Mutations in a minibinder against a DUF4248 domain-containing protein

The target is a DUF4248 domain-containing protein from Bacteroidota.

Target sequence, possibly one domain of the protein: MDSMINPIPIRSYSKGELAALYLPHVQISSARRTLNCWIRKNEPLYRALLATGYTPRDVLLTPVQVALIFQYLGEP

Starting binder sequence: SPRVVLRERKEVVLSDGERYPARIRVELFRDEDGQDWFYVYVRVRSPDGRTYRLRRRLWAGNYDDLSAIRMAADFLVRRIAEADRARRRAAQ

Predicted complex (target, then binder):
């Protein structure tokens, strides 16, 4: 193939943008709130993000933070 | 050991405008740390004989029921349709 489909890149995303990749059928504000909940529910992810300087109110995610999210939640 | 929890077939419209089956399989797997994962597999054969395959790994703690997993699989089907359209455009 079979591998004609590019993976979702690890780069900076807004939290809303990333949330829409996980939940493309949900209104963006609802998707963002859901992603916040998903992050908080996964304790090792949340601790790893906090160590990078993440706060729940951040609008923009760094590539390191995005990589952590993909690692602990799976790719969108 | 993985356990199959869902098998489905859906339709996807590819770049020729025709409908094709998209085959979906979901497995549940528990890792060494005791965390559960859904592995979502989607396969579509394109009109020129190519086979598109995507796999996605989803932490099960975020997914309460199979409807959410089906929505994730639908997104993978859309990504395949998008990739097929992009390939057709690049071939022009």
């Amino acid at each position: 193939m079979d591998s004609m489909i590019n993976p979702i890149p690890i780069r900076s995303y807004s939290k809303g943008e990333l949330a829409a990749l996980y939940l493309p059928h949900v209104q963006i504000s609802s998707a963002r709130r859901t992603l916040n909940c998903w992050i908080r529910k996964n304790e090792p992810l949340y601790r790893a993000l906090l160590a990078t300087g993440y706060t729940p109110r951040d609008v923009l995610l760094t590539p390191v933070q995005v990589a952590l999210i993909f690692q602990y939640l799976g790719e969108p | 050991s993985p356990r199959v929890v869902l098998r489905e077939r859906k339709e996807v419209v590819l770049s020729d405008g025709e409908r094709y089956p998209a085959r979906i399989r979901v497995e549940l797997f528990r890792d060494e740390d005791g965390q559960d994962w859904f592995y979502v597999y989607v396969r579509v054969r394109s009109p020129d004989g190519r086979t598109y395959r995507l796999r996605r790994r989803l932490w099960a703690g975020n997914y309460d029921d199979l409807s959410a997993i089906r929505m994730a699989a639908d997104f993978l089907v859309r990504r395949i349709a998008e990739a097929d359209r992009a390939r057709r455009r690049a071939a022009q």

All structures and changes in binding described here are computational predictions, not experimental observations.

With the starting binder as the template, what does W37Y in strand 3 do?

Prediction: The modelled interaction gets much weaker. Binder W37 rests against target Y72, whereas the tyrosine variant cannot be placed reliably on the target. The smaller, more polar ring probably fails to replace the broad surface of tryptophan. The template keeps W37.

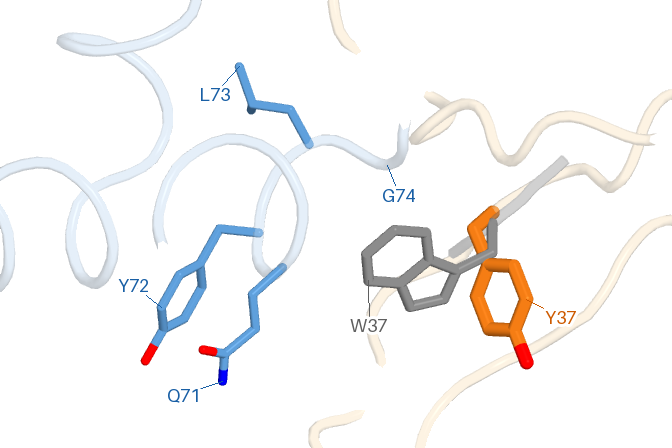
W37Y overlaid on the template's pose, with the old side chain in gray, the new one in orange and target Q71, Y72, L73 and G74 in blue. Throughout, dashed lines are the polar contacts of just the one model drawn; the text follows the consensus of the predictions, so the two can differ.

How does the binder respond to F75A in helix 1?

Prediction: The mutation is computed to be favorable. Both phenylalanine and alanine contact target P24, which suggests that a methyl group is enough here and fits more easily than a bulky ring. F75A is carried forward.

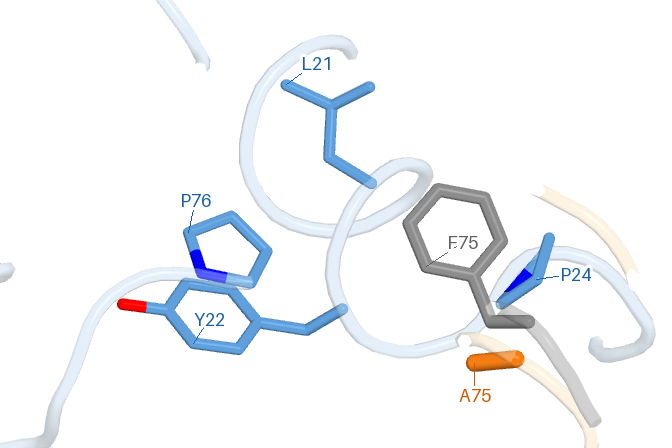
F75A with target L21, Y22, P24 and P76.

What follows from F29A in strand 2?

Prediction: This variant is predicted to bind better. Neither residue has a stable contact with the target. Elsewhere, binder R57 loses its hydrogen bond to the backbone of target Q71, and binder M71 loses contact with target H25. The contacts do not explain the gain, which may be indirect. F29A joins the template.

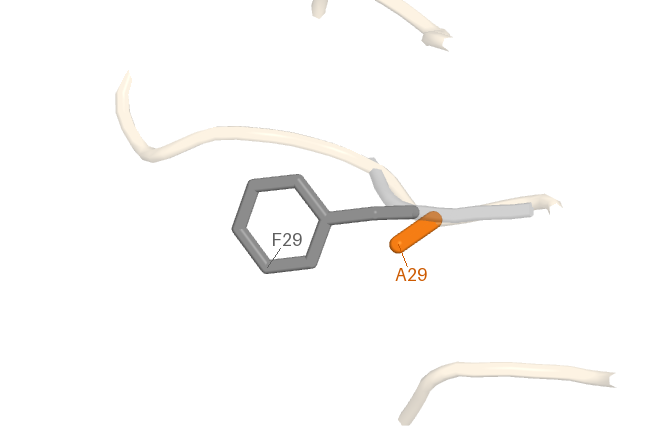
F29A, with no target residue near enough to draw.

What is the effect of L58R in strand 4?

Prediction: The predicted effect is strongly positive. Leucine only grazes target L73 and E75, while arginine lies against target Y22 and P76 and donates a hydrogen bond to the E75 backbone. A longer side chain with a polar tip plausibly suits this mix of rings and exposed backbone, though no single contact is shown to be essential. This variant becomes the template.

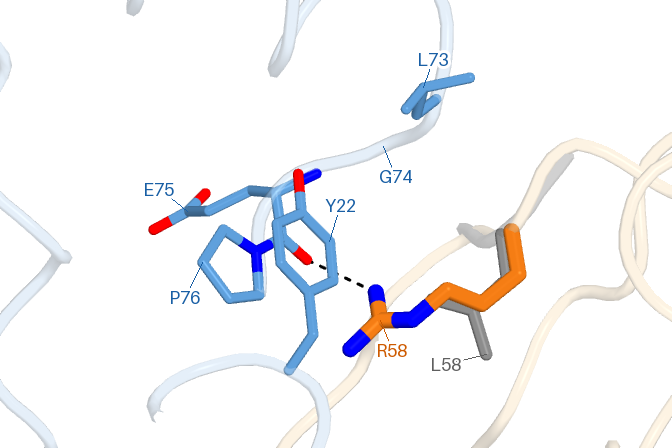
L58R with target Y22, L73, G74, E75 and P76.

What happens when the same position takes tyrosine, in R58Y?

Prediction: The modelled interaction is about as strong as before. Tyrosine gives up arginine's hydrogen bond and close packing, and only brushes target L73, E75 and P76. It too is long with a polar tip, but its contacts do not account for the tolerance. R58 stays.

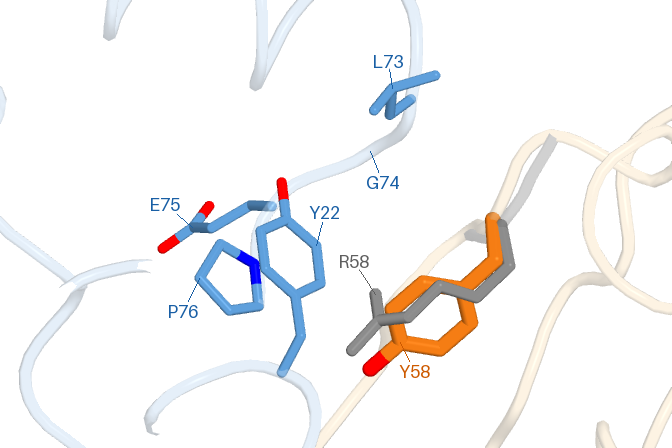
R58Y with target Y22, L73, G74, E75 and P76.

What does adding a hydroxyl group through F38Y in strand 3 do?

Prediction: The computed effect is neutral. Neither ring engages the target steadily. Binder R53 gains packing against target D2, while binder R58 loses contact with target Y22 and binder R78 loses its hydrogen bond to the backbone of target P24. These shifts may be minor or may cancel out. The template retains F38.

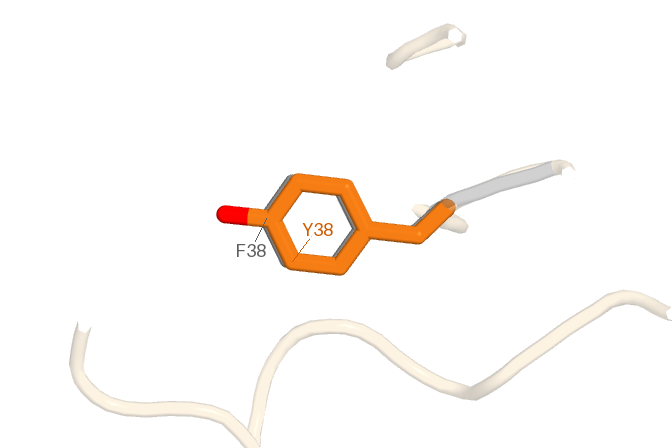
F38Y, with no target residue within drawing distance.

How does R87F in helix 1 fare?

Prediction: The variant is predicted to bind about as well as the template. Arginine touches target M4, whereas phenylalanine finds no lasting partner. Binder R50 gains a hydrogen bond to target S3, which may offset the loss. The mutation is not kept.

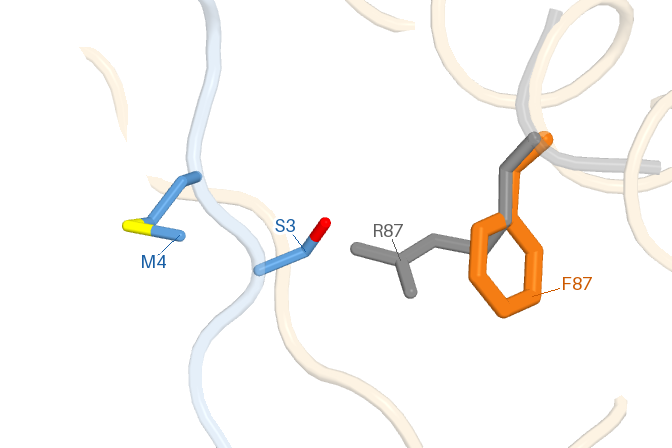
R87F with target S3 and M4.

What comes of reversing a charge with R50D in strand 4?

Prediction: Predicted binding stays about level. Aspartate settles against target M1, which arginine only skims. Binder R53 gains packing with target D2 and binder R87 a hydrogen bond to target S3, but binder R78 loses both its packing and its hydrogen bond with target P24. This looks like an even trade, and R50 remains.

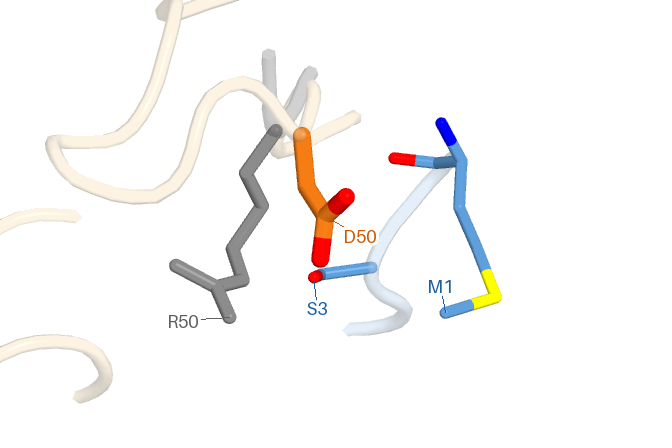
R50D with target M1 and S3.

What does Y52S in strand 4 change?

Prediction: The mutation is computed to be neutral. Tyrosine leans on target S3, while the short serine makes no persistent contact. Binder I80 now meets target I5, and binder R78 loses its hydrogen bond to the backbone of target P24. The ring seems dispensable, although the template keeps it.

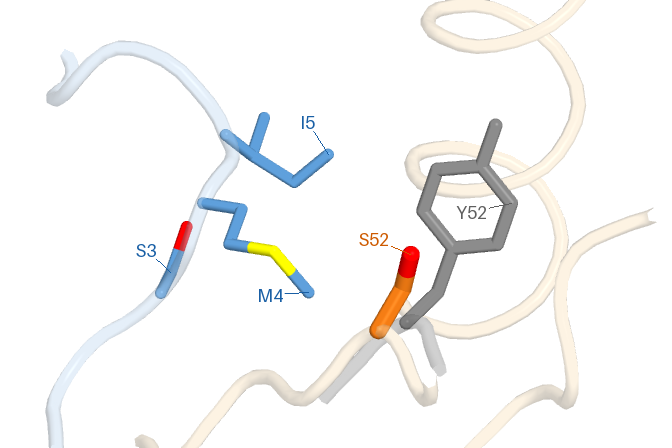
Y52S with target S3, M4 and I5.

How does an aliphatic side chain fare in strand 3, with W37L?

Prediction: The variant is predicted to bind worse. Tryptophan covers target Y72 and L73, and leucine holds on to neither, although binder R57 regains its hydrogen bond to the backbone of target Q71. Together with W37Y, this suggests that the end of this target helix needs the size and shape of an indole, beyond simple hydrophobicity or aromaticity. W37 is retained.

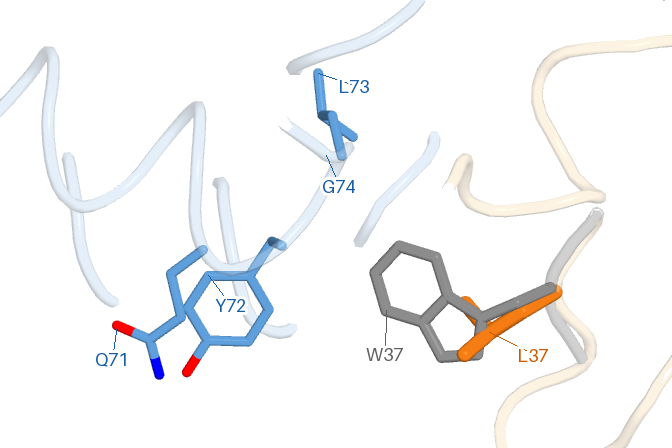
W37L with target Q71, Y72, L73 and G74.

What is the outcome of R56Q in strand 4?

Prediction: The predicted effect is strongly negative. Arginine lies along target E75 and P76, forming a salt bridge with the first and a hydrogen bond to the backbone of the second. The shorter, uncharged glutamine hardly reaches either.

Elsewhere, binder R58 loses contact with target Y22, binder D64 its salt bridge with target K41, and binder R78 its hydrogen bond to the backbone of target P24. The penalty may reflect this wider loosening more than the local loss alone. R56 stays.

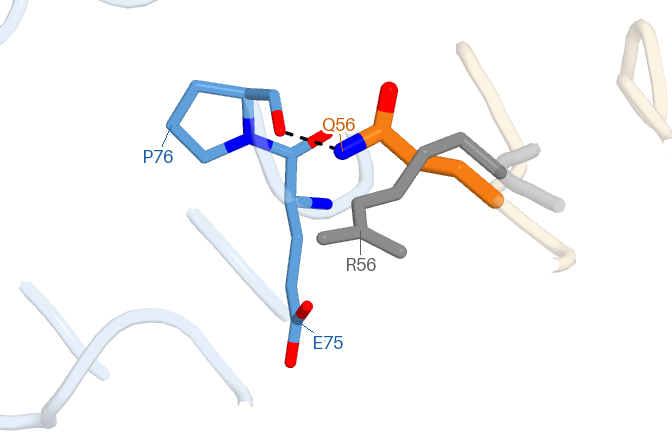
R56Q with target E75 and P76.

And what does R56V do at that position?

Prediction: The modelled interaction is essentially unchanged. Like glutamine, valine loses the salt bridge and hydrogen bond and only grazes target E75 and P76, so arginine's bonds are not indispensable. This time the other contacts lost with glutamine survive. Binder R79 also trades a hydrogen bond to the backbone of target L21 for one to that of N6, and gains contact with target I8. Valine's preference for strands may help preserve the binder's local shape. The template still carries R56.

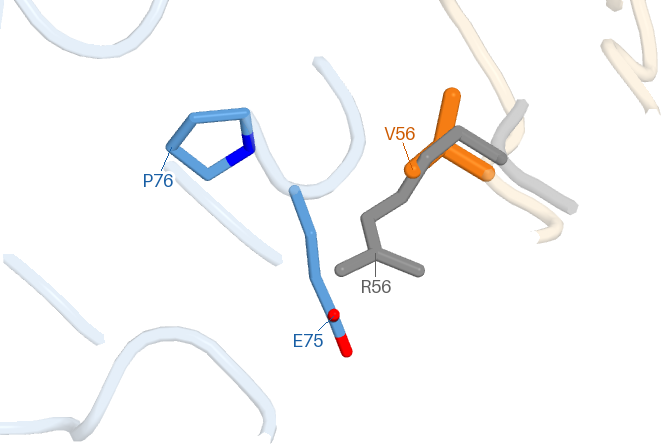
R56V with target E75 and P76.

What happens with D64Q, in a binder loop?

Prediction: Little change in binding is predicted. Aspartate forms a salt bridge with target K41, while glutamine has no regular contact with the target. The pair probably contributes little, as is common where water competes for charged groups. D64Q is not adopted.

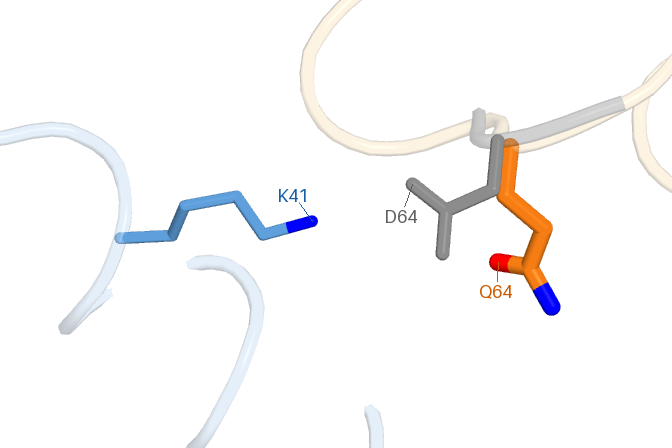
D64Q with target K41.

How does R53L in strand 4 compare with the template?

Prediction: The two are computed to bind similarly. Arginine's salt bridge with target D2 gives way to glancing contacts between leucine and target D2 and I5. This charge pair also appears to be optional, and the template is left as it is.

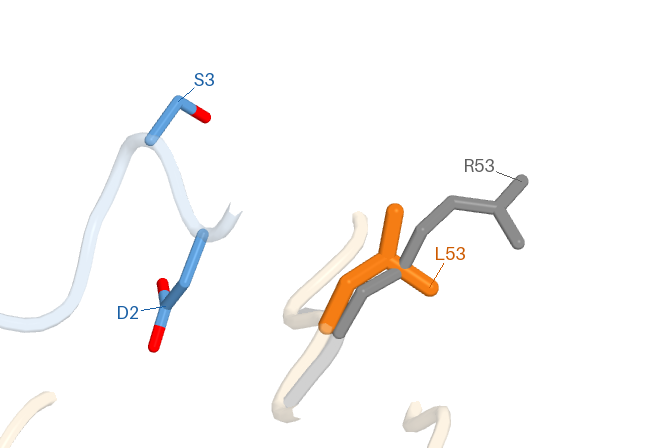
R53L with target D2 and S3.

What does a branched side chain do in strand 4, with R58I?

Prediction: The mutation is computed to be highly unfavorable. Arginine contacts target Y22 and P76 and bonds to the E75 backbone, but with isoleucine no dependable binding arrangement emerges. A short, nonpolar side chain may be unable to span this site, although there are no reliable new contacts to confirm that. The template keeps R58.

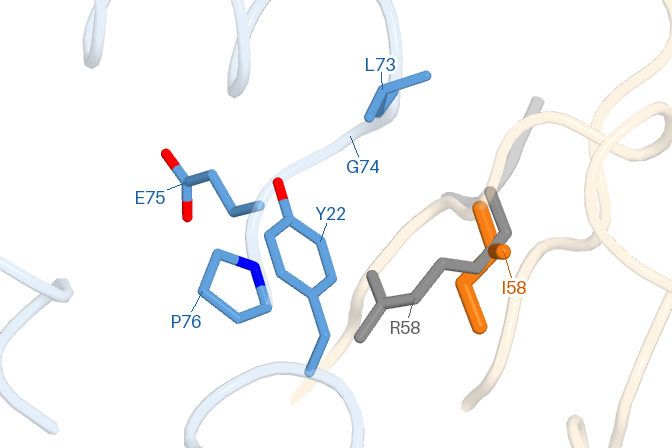
R58I with target Y22, L73, G74, E75 and P76.

What about R58H at the same site?

Prediction: The modelled interaction becomes far weaker. The variant's placement is uncertain, so nothing can be said to replace arginine's contacts with target Y22, E75 and P76. Histidine is polar and aromatic like the tolerated tyrosine, but shorter, which suggests that reach matters. R58 remains in place.

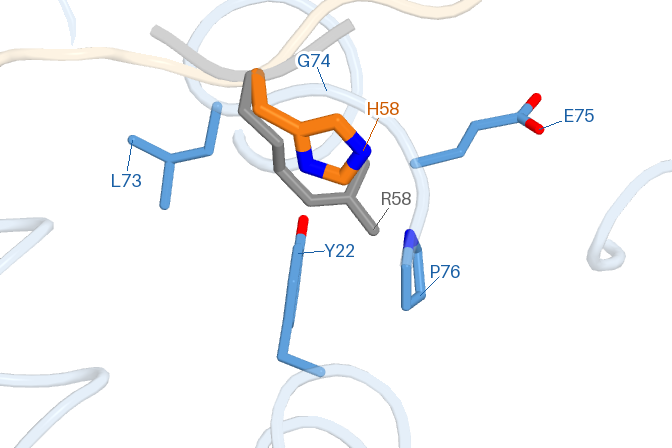
R58H with target Y22, L73, G74, E75 and P76.

The best design overall combines F29A, L58R and F75A, and is predicted to bind far better than the starting binder.

Final binder sequence: SPRVVLRERKEVVLSDGERYPARIRVELARDEDGQDWFYVYVRVRSPDGRTYRLRRRRWAGNYDDLSAIRMAADALVRRIAEADRARRRAAQ

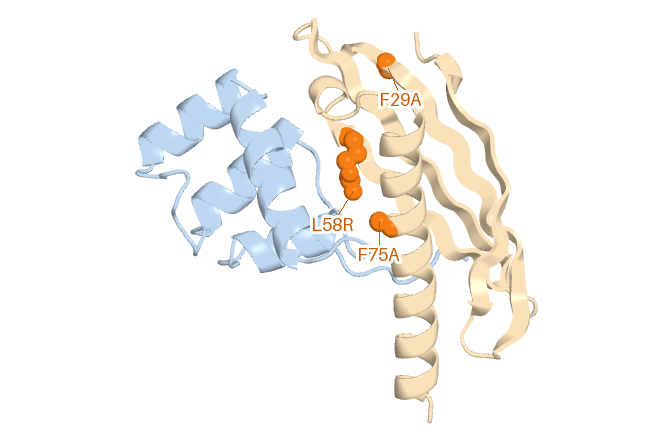
The final complex, with the target in pale blue, the binder in pale orange and the side chains that differ from the start as orange spheres.

The predictions favor a binder that fits closely around the target's C-terminal stretch, Y72 to P76. Binder position 37 does best with tryptophan against target Y72 and L73. Position 58 favors a long side chain with a polar tip, either arginine or tyrosine, and position 56 accepts arginine or valine beside target E75 and P76. Binder W59 also contacts target K41, N42 and L73 and pairs with the L73 backbone, though no variant tests its importance.

Alanine is preferred to phenylalanine at binder position 75, facing target P24, and at position 29, away from the interface. Binder positions 38, 50, 52, 53, 64 and 87 each tolerate the mutation tried, even where it removes a salt bridge. For predicted binding, the choices to avoid are tyrosine or leucine at 37, glutamine at 56, and leucine, isoleucine or histidine at 58.